# Side-chain replacements in a minibinder against a helix-turn-helix protein

The target was a helix-turn-helix domain-containing protein from Gammaproteobacteria.

Target sequence: MTESNLFELVQLIKSAAGDPSAMTDAIWEAGYRQPERTAEEAAQITIDTFLCCNSFDMPTEFWPRNYDSVLQNELMKAVGGEDGELLGADLKTIASNVINAGFSKEATNG

Starting minibinder: SSSSKKLLKRGLELAEKFPGMPPEIIYFFLEIFQEIIPNLTEEEEEKIEKLIEEGKKGKGKSPKEVFLEVVKIFLKHEEKQ

Folding the sequences together gives this model.
């Protein structure tokens, strides 16, 4: 249920002590995923992710290595906001943004 | 179709401009395009799958070389549709 997901997300975010990478890892390890994308959507988001990596001159060793890493990058964007504006925000606000980005656990049970 | 050609062209441009693109991403793109492009023949699919498999094993062709060869197959197929 969405209510139990929100509560769990708040606890996971709280445990990460304000570190967006730790938030992302905790949420991902707990099984939160976005709905499955169409092939066209998956290609598009992957292209956009790599264009962004290039525009910021990111060293290539830090580029996402595979599609799962592209999806984890989407989660990191959800916890930090587009320009990092959610860093330091209320934990419920961050958790709500993660849910609004489409992350849930319901696909894990079937 | 027009949208699959557009995505294929964008993927090709990305692979050509960014030599640091991870091999798993390159192969992911090829697998996605194989799914998007309709009516690939069994011959085309087998040829593509062999190229990808041999590339993953490091047998002579770099991921970029495999990408370019498979894209040629996709473009030739699209011309006949």

Binding was never measured, and all structures and outcomes described here are computed predictions.

## The binder's second helix

The first variant carried E35P, replacing a second-helix glutamate that rested against target A39. The modelled interaction got stronger, and this variant became the running best. Proline only grazed A39, but the binder shifted: its L7, P22 and E24 gained contacts with target Q44, T60 and R65, respectively, while some contacts with target F50 and L51 lapsed. The benefit probably came from this repositioning.

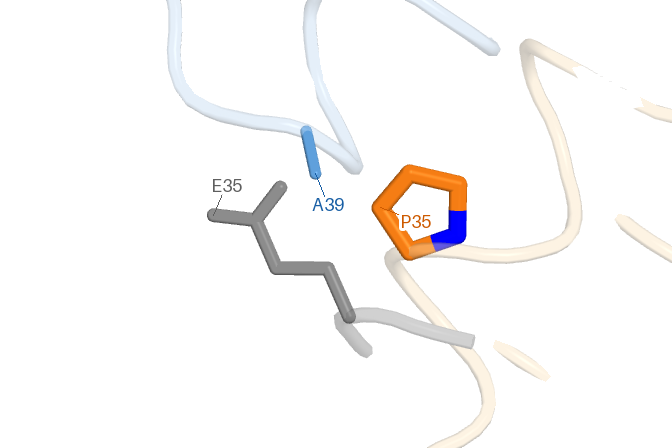
E35P beside target A39, with the old side chain in gray, the new one in orange and the target in blue. Each close-up shows one of several predicted models, with close polar atoms joined by dashes; only those that persist from model to model count as bonds in the text.

In the running best, binder F28 lay among target T46, F50, V70 and the stretch from P64 to Y67. The replacement F28I was predicted to weaken binding greatly. No reliable pose emerged, perhaps because a short, branched side chain filled this pocket poorly.

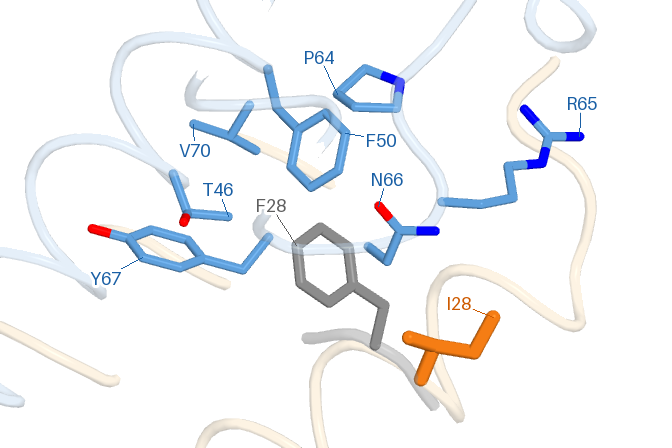
F28I laid onto the earlier pose, among target T46, F50 and Y67.

I25W enlarged a binder residue that touched target F50, W63 and R65. It was expected to hurt. Tryptophan kept those partners and reached target T60, but binder P22 lost T60, suggesting that the ring displaced a neighbour.

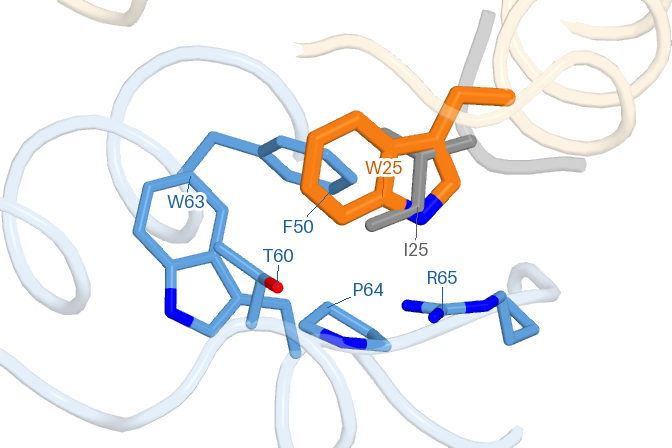
I25W with target F50, T60, W63 and R65.

F28L put leucine in place of the ring lying between target T46, F50 and Y67. The modelled interaction became much weaker. Leucine retained those contacts but lost target P64, R65 and V70, and new contacts by binder P22 and F29 apparently did not compensate in this design.

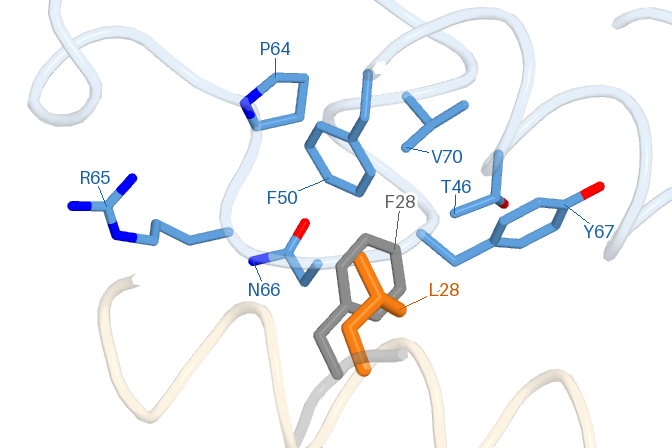
F28L with target T46, F50, P64, Y67 and V70.

With I25K, a charge replaced the isoleucine beside target F50, W63 and R65. A large loss of affinity was predicted. Lysine formed hydrogen bonds to the target backbone at T60, E61 and W63 but left F50, and these bonds probably could not repay the loss of nonpolar contact and the cost of partly burying a charge.

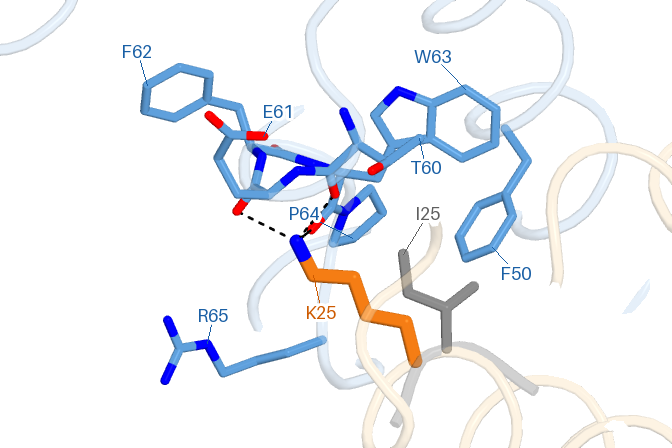
I25K with target F50 and the stretch from T60 to R65.

Lysine was also tried as F28K, removing the ring that reached from target F50 to V70. This was expected to hurt severely. The binder could not be placed with confidence, consistent with a largely nonpolar pocket disfavouring charge.

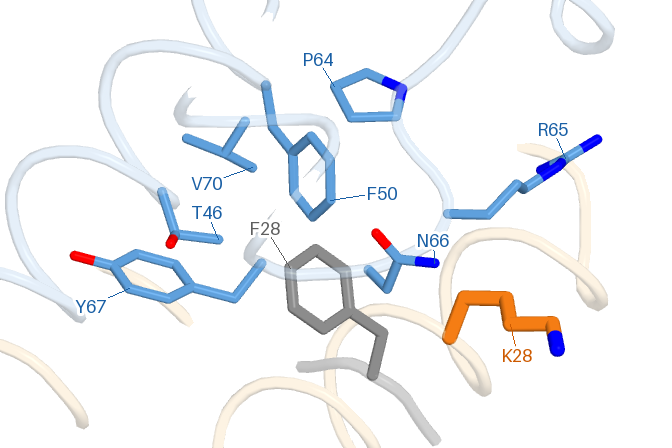
F28K with target F50, Y67 and V70.

## Along both helices

On the binder's first helix, S4E replaced a serine that only brushed target E40. The replacement was predicted to weaken binding. It brought two negative charges close together, making repulsion a likely cause; the salt bridge from binder E24 to target R65 also disappeared.

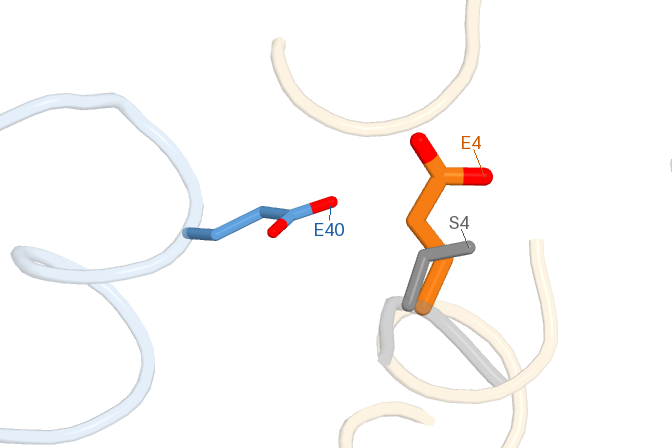
S4E beside target E40.

Binder I32, on the second helix, sat against target A42, A43 and Y67. With I32W, the modelled interaction got far weaker. No dependable pose was found, possibly because tryptophan was too bulky for such a close approach to the target helix.

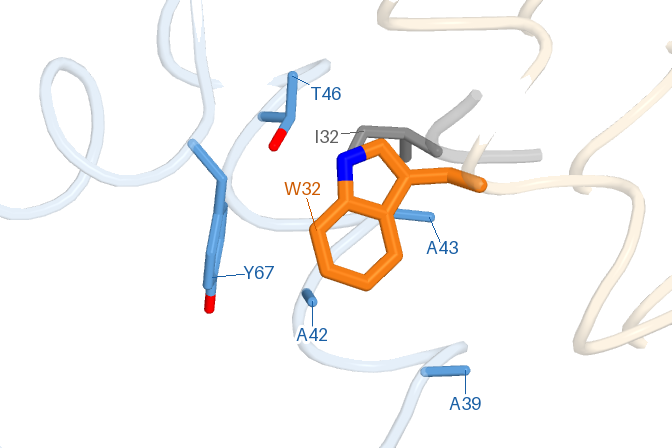
I32W with target A42, A43 and Y67.

One variant combined I25F and F29W at binder positions that both touched target F50, with I25 also meeting W63 and R65. The pair was expected to hurt considerably. Both new rings kept the same partners, while binder L14 lost target F50. Crowding was plausible, although neither replacement could be blamed individually.

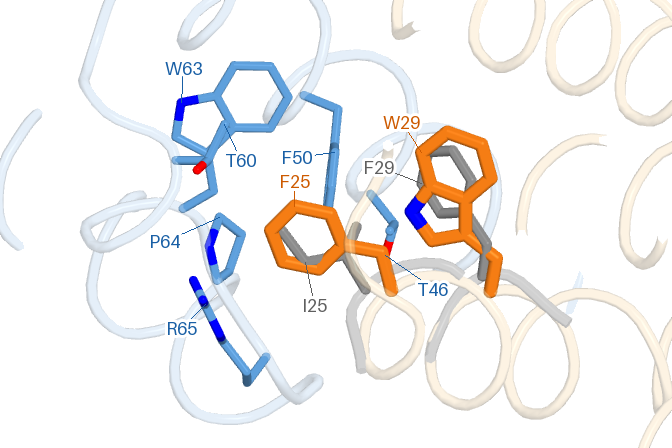
I25F and F29W with target F50, W63 and R65.

R10E reversed the charge of a first-helix residue that lay against target I47 and formed a salt bridge with D48. Predicted binding was essentially unchanged, and the running best was retained. Glutamate still touched I47 and gained a hydrogen bond to target Q44, which may have offset the lost bridge.

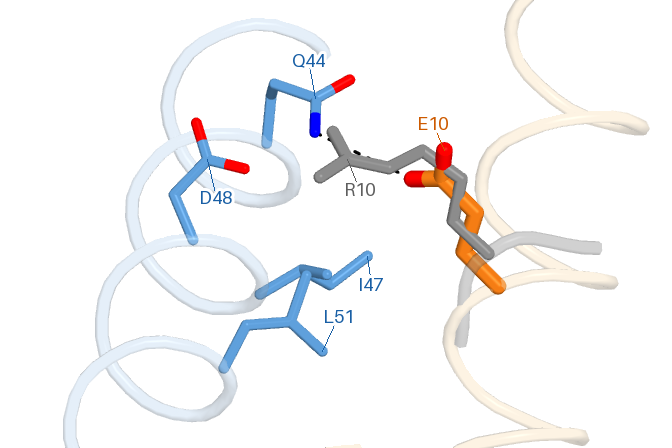
R10E with target Q44, I47 and D48.

Further along that helix, K17G removed a side chain with no persistent target contact. It was expected neither to help nor to hurt, and was not kept. Glycine made no lasting contact either, as suited a position outside the interface.

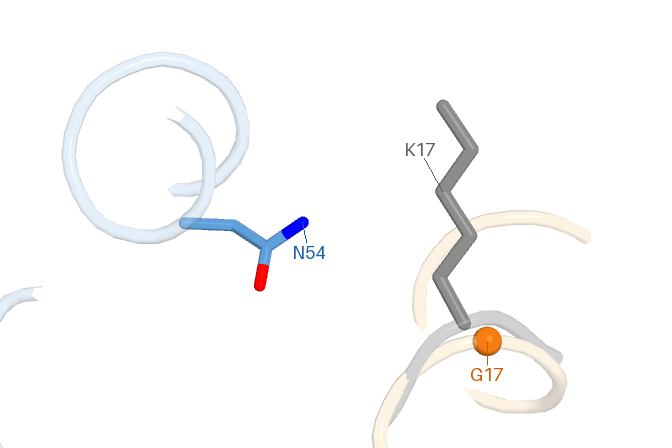
K17G with target N54.

F28Y added a hydroxyl to the binder ring enclosed by target T46, F50, Y67 and their neighbours. It was predicted to weaken binding sharply. Tyrosine made hydrogen bonds to target T46 and the backbone of N66 and Y67, but lost P64, while binder I32 and F33 lost target Y67 and A43, respectively. Accommodating the hydroxyl may have disturbed the fit along the helix.

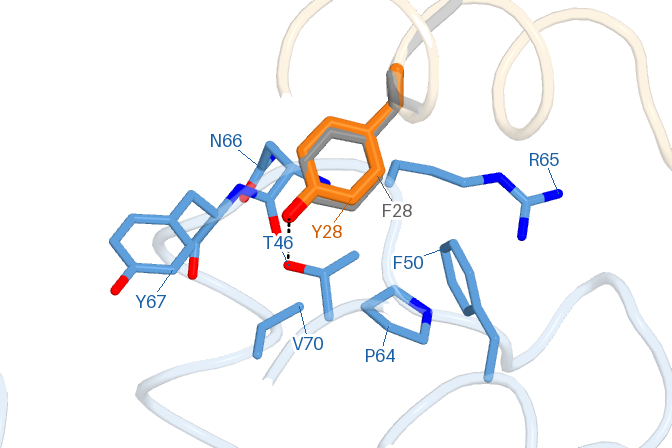
F28Y with target T46, N66 and Y67.

The paired replacements F29I and I32F exchanged the binder's ring against target F50 with its isoleucine against A42, A43 and Y67. A much weaker modelled interaction resulted. The pose was uncertain, so contacts could not explain the loss or assign it to either replacement.

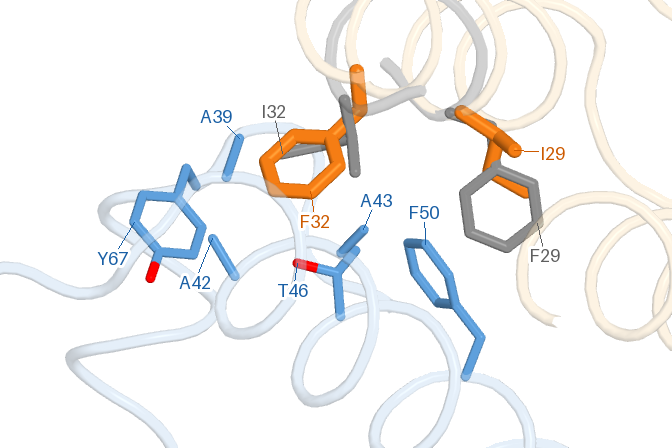
F29I and I32F with target A42, A43, F50 and Y67.

F28N substituted a small amide for the ring in the pocket around target F50 and Y67. This was expected to hurt greatly. The complex had no trustworthy arrangement, and asparagine probably offered too little nonpolar surface.

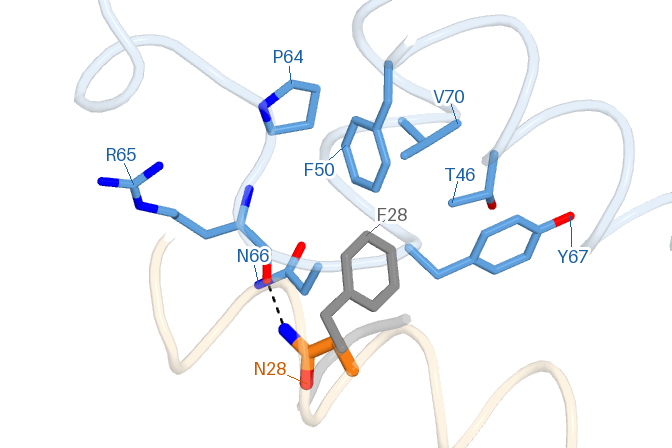
F28N with target T46, F50 and Y67.

## The connecting loop

In the loop between these binder helices, F18 touched target N54 and W63. F18Y made the modelled interaction weaker. Tyrosine kept both partners, leaving the result unexplained by contacts.

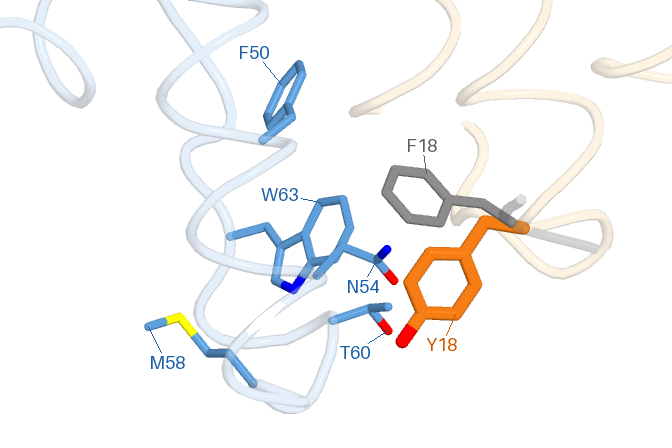
F18Y with target N54 and W63.

F18N removed that same ring from beside target N54 and W63. It was predicted to strengthen binding and joined E35P in the running best. Asparagine formed a hydrogen bond to N54 and touched target T60 and W63, while binder L14 gained N54 and W63. A compact polar residue seemed to suit this edge and let the first helix settle closer, despite the loss of salt bridges to target D48 and R65.

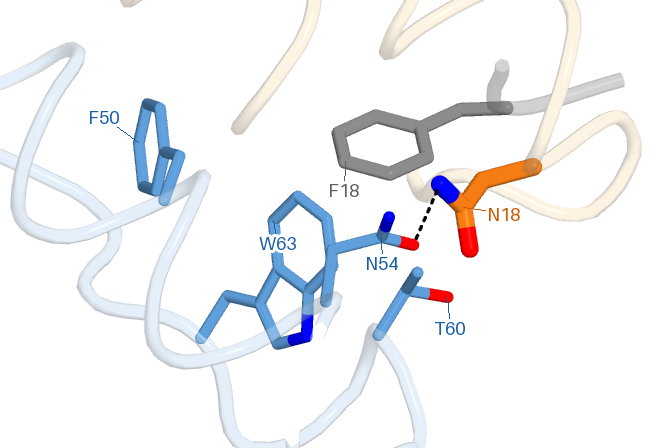
F18N with target N54, T60 and W63.

## The central pocket and its flanks

F28L was then made in the design carrying N18, where the binder ring still touched target T46, F50, V70 and P64 through Y67. Predicted binding stayed about level, and F28 was retained. Leucine again lost P64, R65 and V70, so its contacts did not explain why the earlier penalty had vanished. Its cost apparently depended on the rest of the binder.

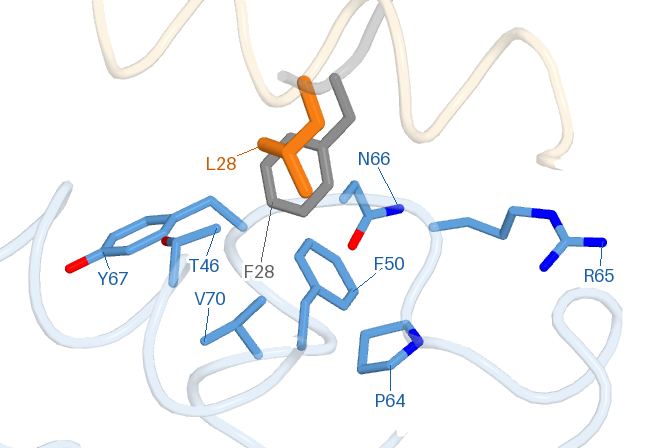
F28L with target T46, F50, N66 and Y67.

E24F and I32L together altered a binder glutamate that scarcely reached target R65 and the isoleucine against target A42 and A43. The modelled interaction got far weaker. F24 lay against R65 as binder P22 and I25 lost it, and L32 traded target A42 for T46. Either disturbance could have been responsible.

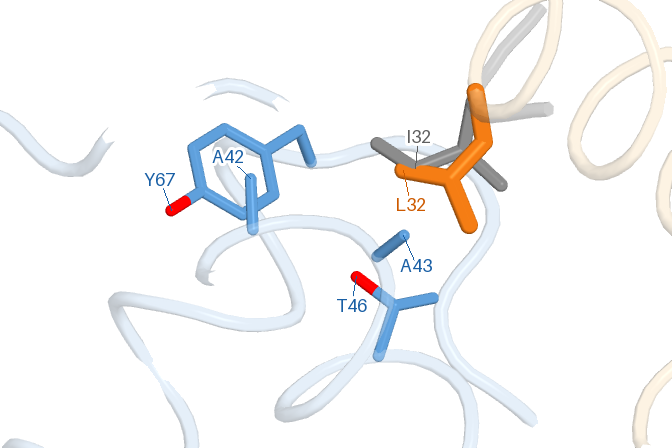
I32L with target A42, A43 and T46.

S4K and Q34R placed a positive charge on each of the two binder helices, at positions without stable target contacts in the running best. The combination was expected to help and was carried forward. K4 met target E40, R34 made no lasting contact, and binder P35 gained target A39. Attraction to E40 would agree with the penalty for S4E, although neither replacement was tested alone.

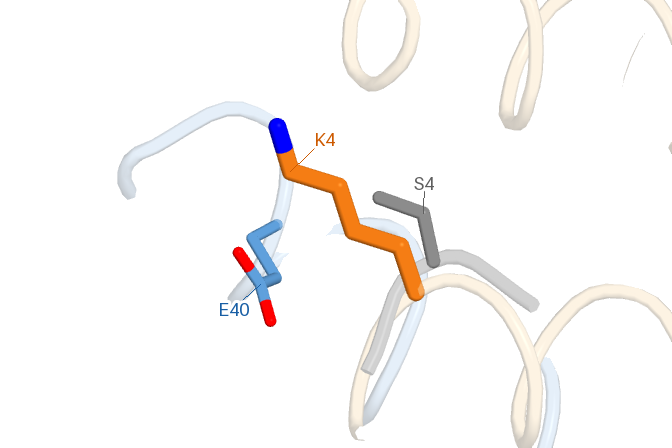
S4K beside target E40.

## The interface as a whole

The best design overall carried S4K, F18N, Q34R and E35P. It had a confidently modelled interface and was predicted to bind far more strongly than the starting minibinder.

Final sequence: SSSKKKLLKRGLELAEKNPGMPPEIIYFFLEIFRPIIPNLTEEEEEKIEKLIEEGKKGKGKSPKEVFLEVVKIFLKHEEKQ

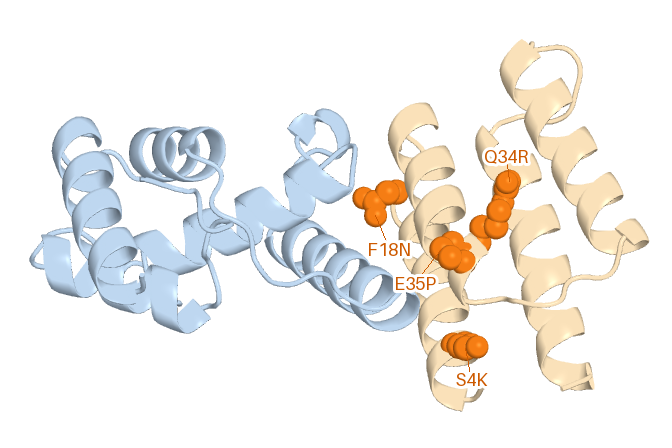
The final complex, with the target in pale blue, the binder in pale orange and side chains that differ from the start as orange spheres.

The predictions favoured a closely fitted nonpolar face on the binder's second helix: isoleucine at 25 against target F50, W63 and R65, phenylalanine at 28 in the pocket around T46 and Y67, and isoleucine at 32 against A42 and A43. Binder L7, L14, F29, F33 and I36 extended the nonpolar contact, though none was varied alone. Around this core, the favoured binder residues were asparagine at 18 near target N54, proline at 35 and, less certainly, lysine at 4 near target E40. Binder positions 10 and 17 tolerated the replacements tried.

The predictions argued against tryptophan at binder positions 25 and 32, lysine at 25, glutamate at 4 and tyrosine at 18. At 28 they disfavoured isoleucine, lysine, asparagine and tyrosine, and tolerated leucine only once N18 was present. New hydrogen bonds accompanied a predicted gain at the edge of the interface, but in the core the predictions favoured preserving the nonpolar fit.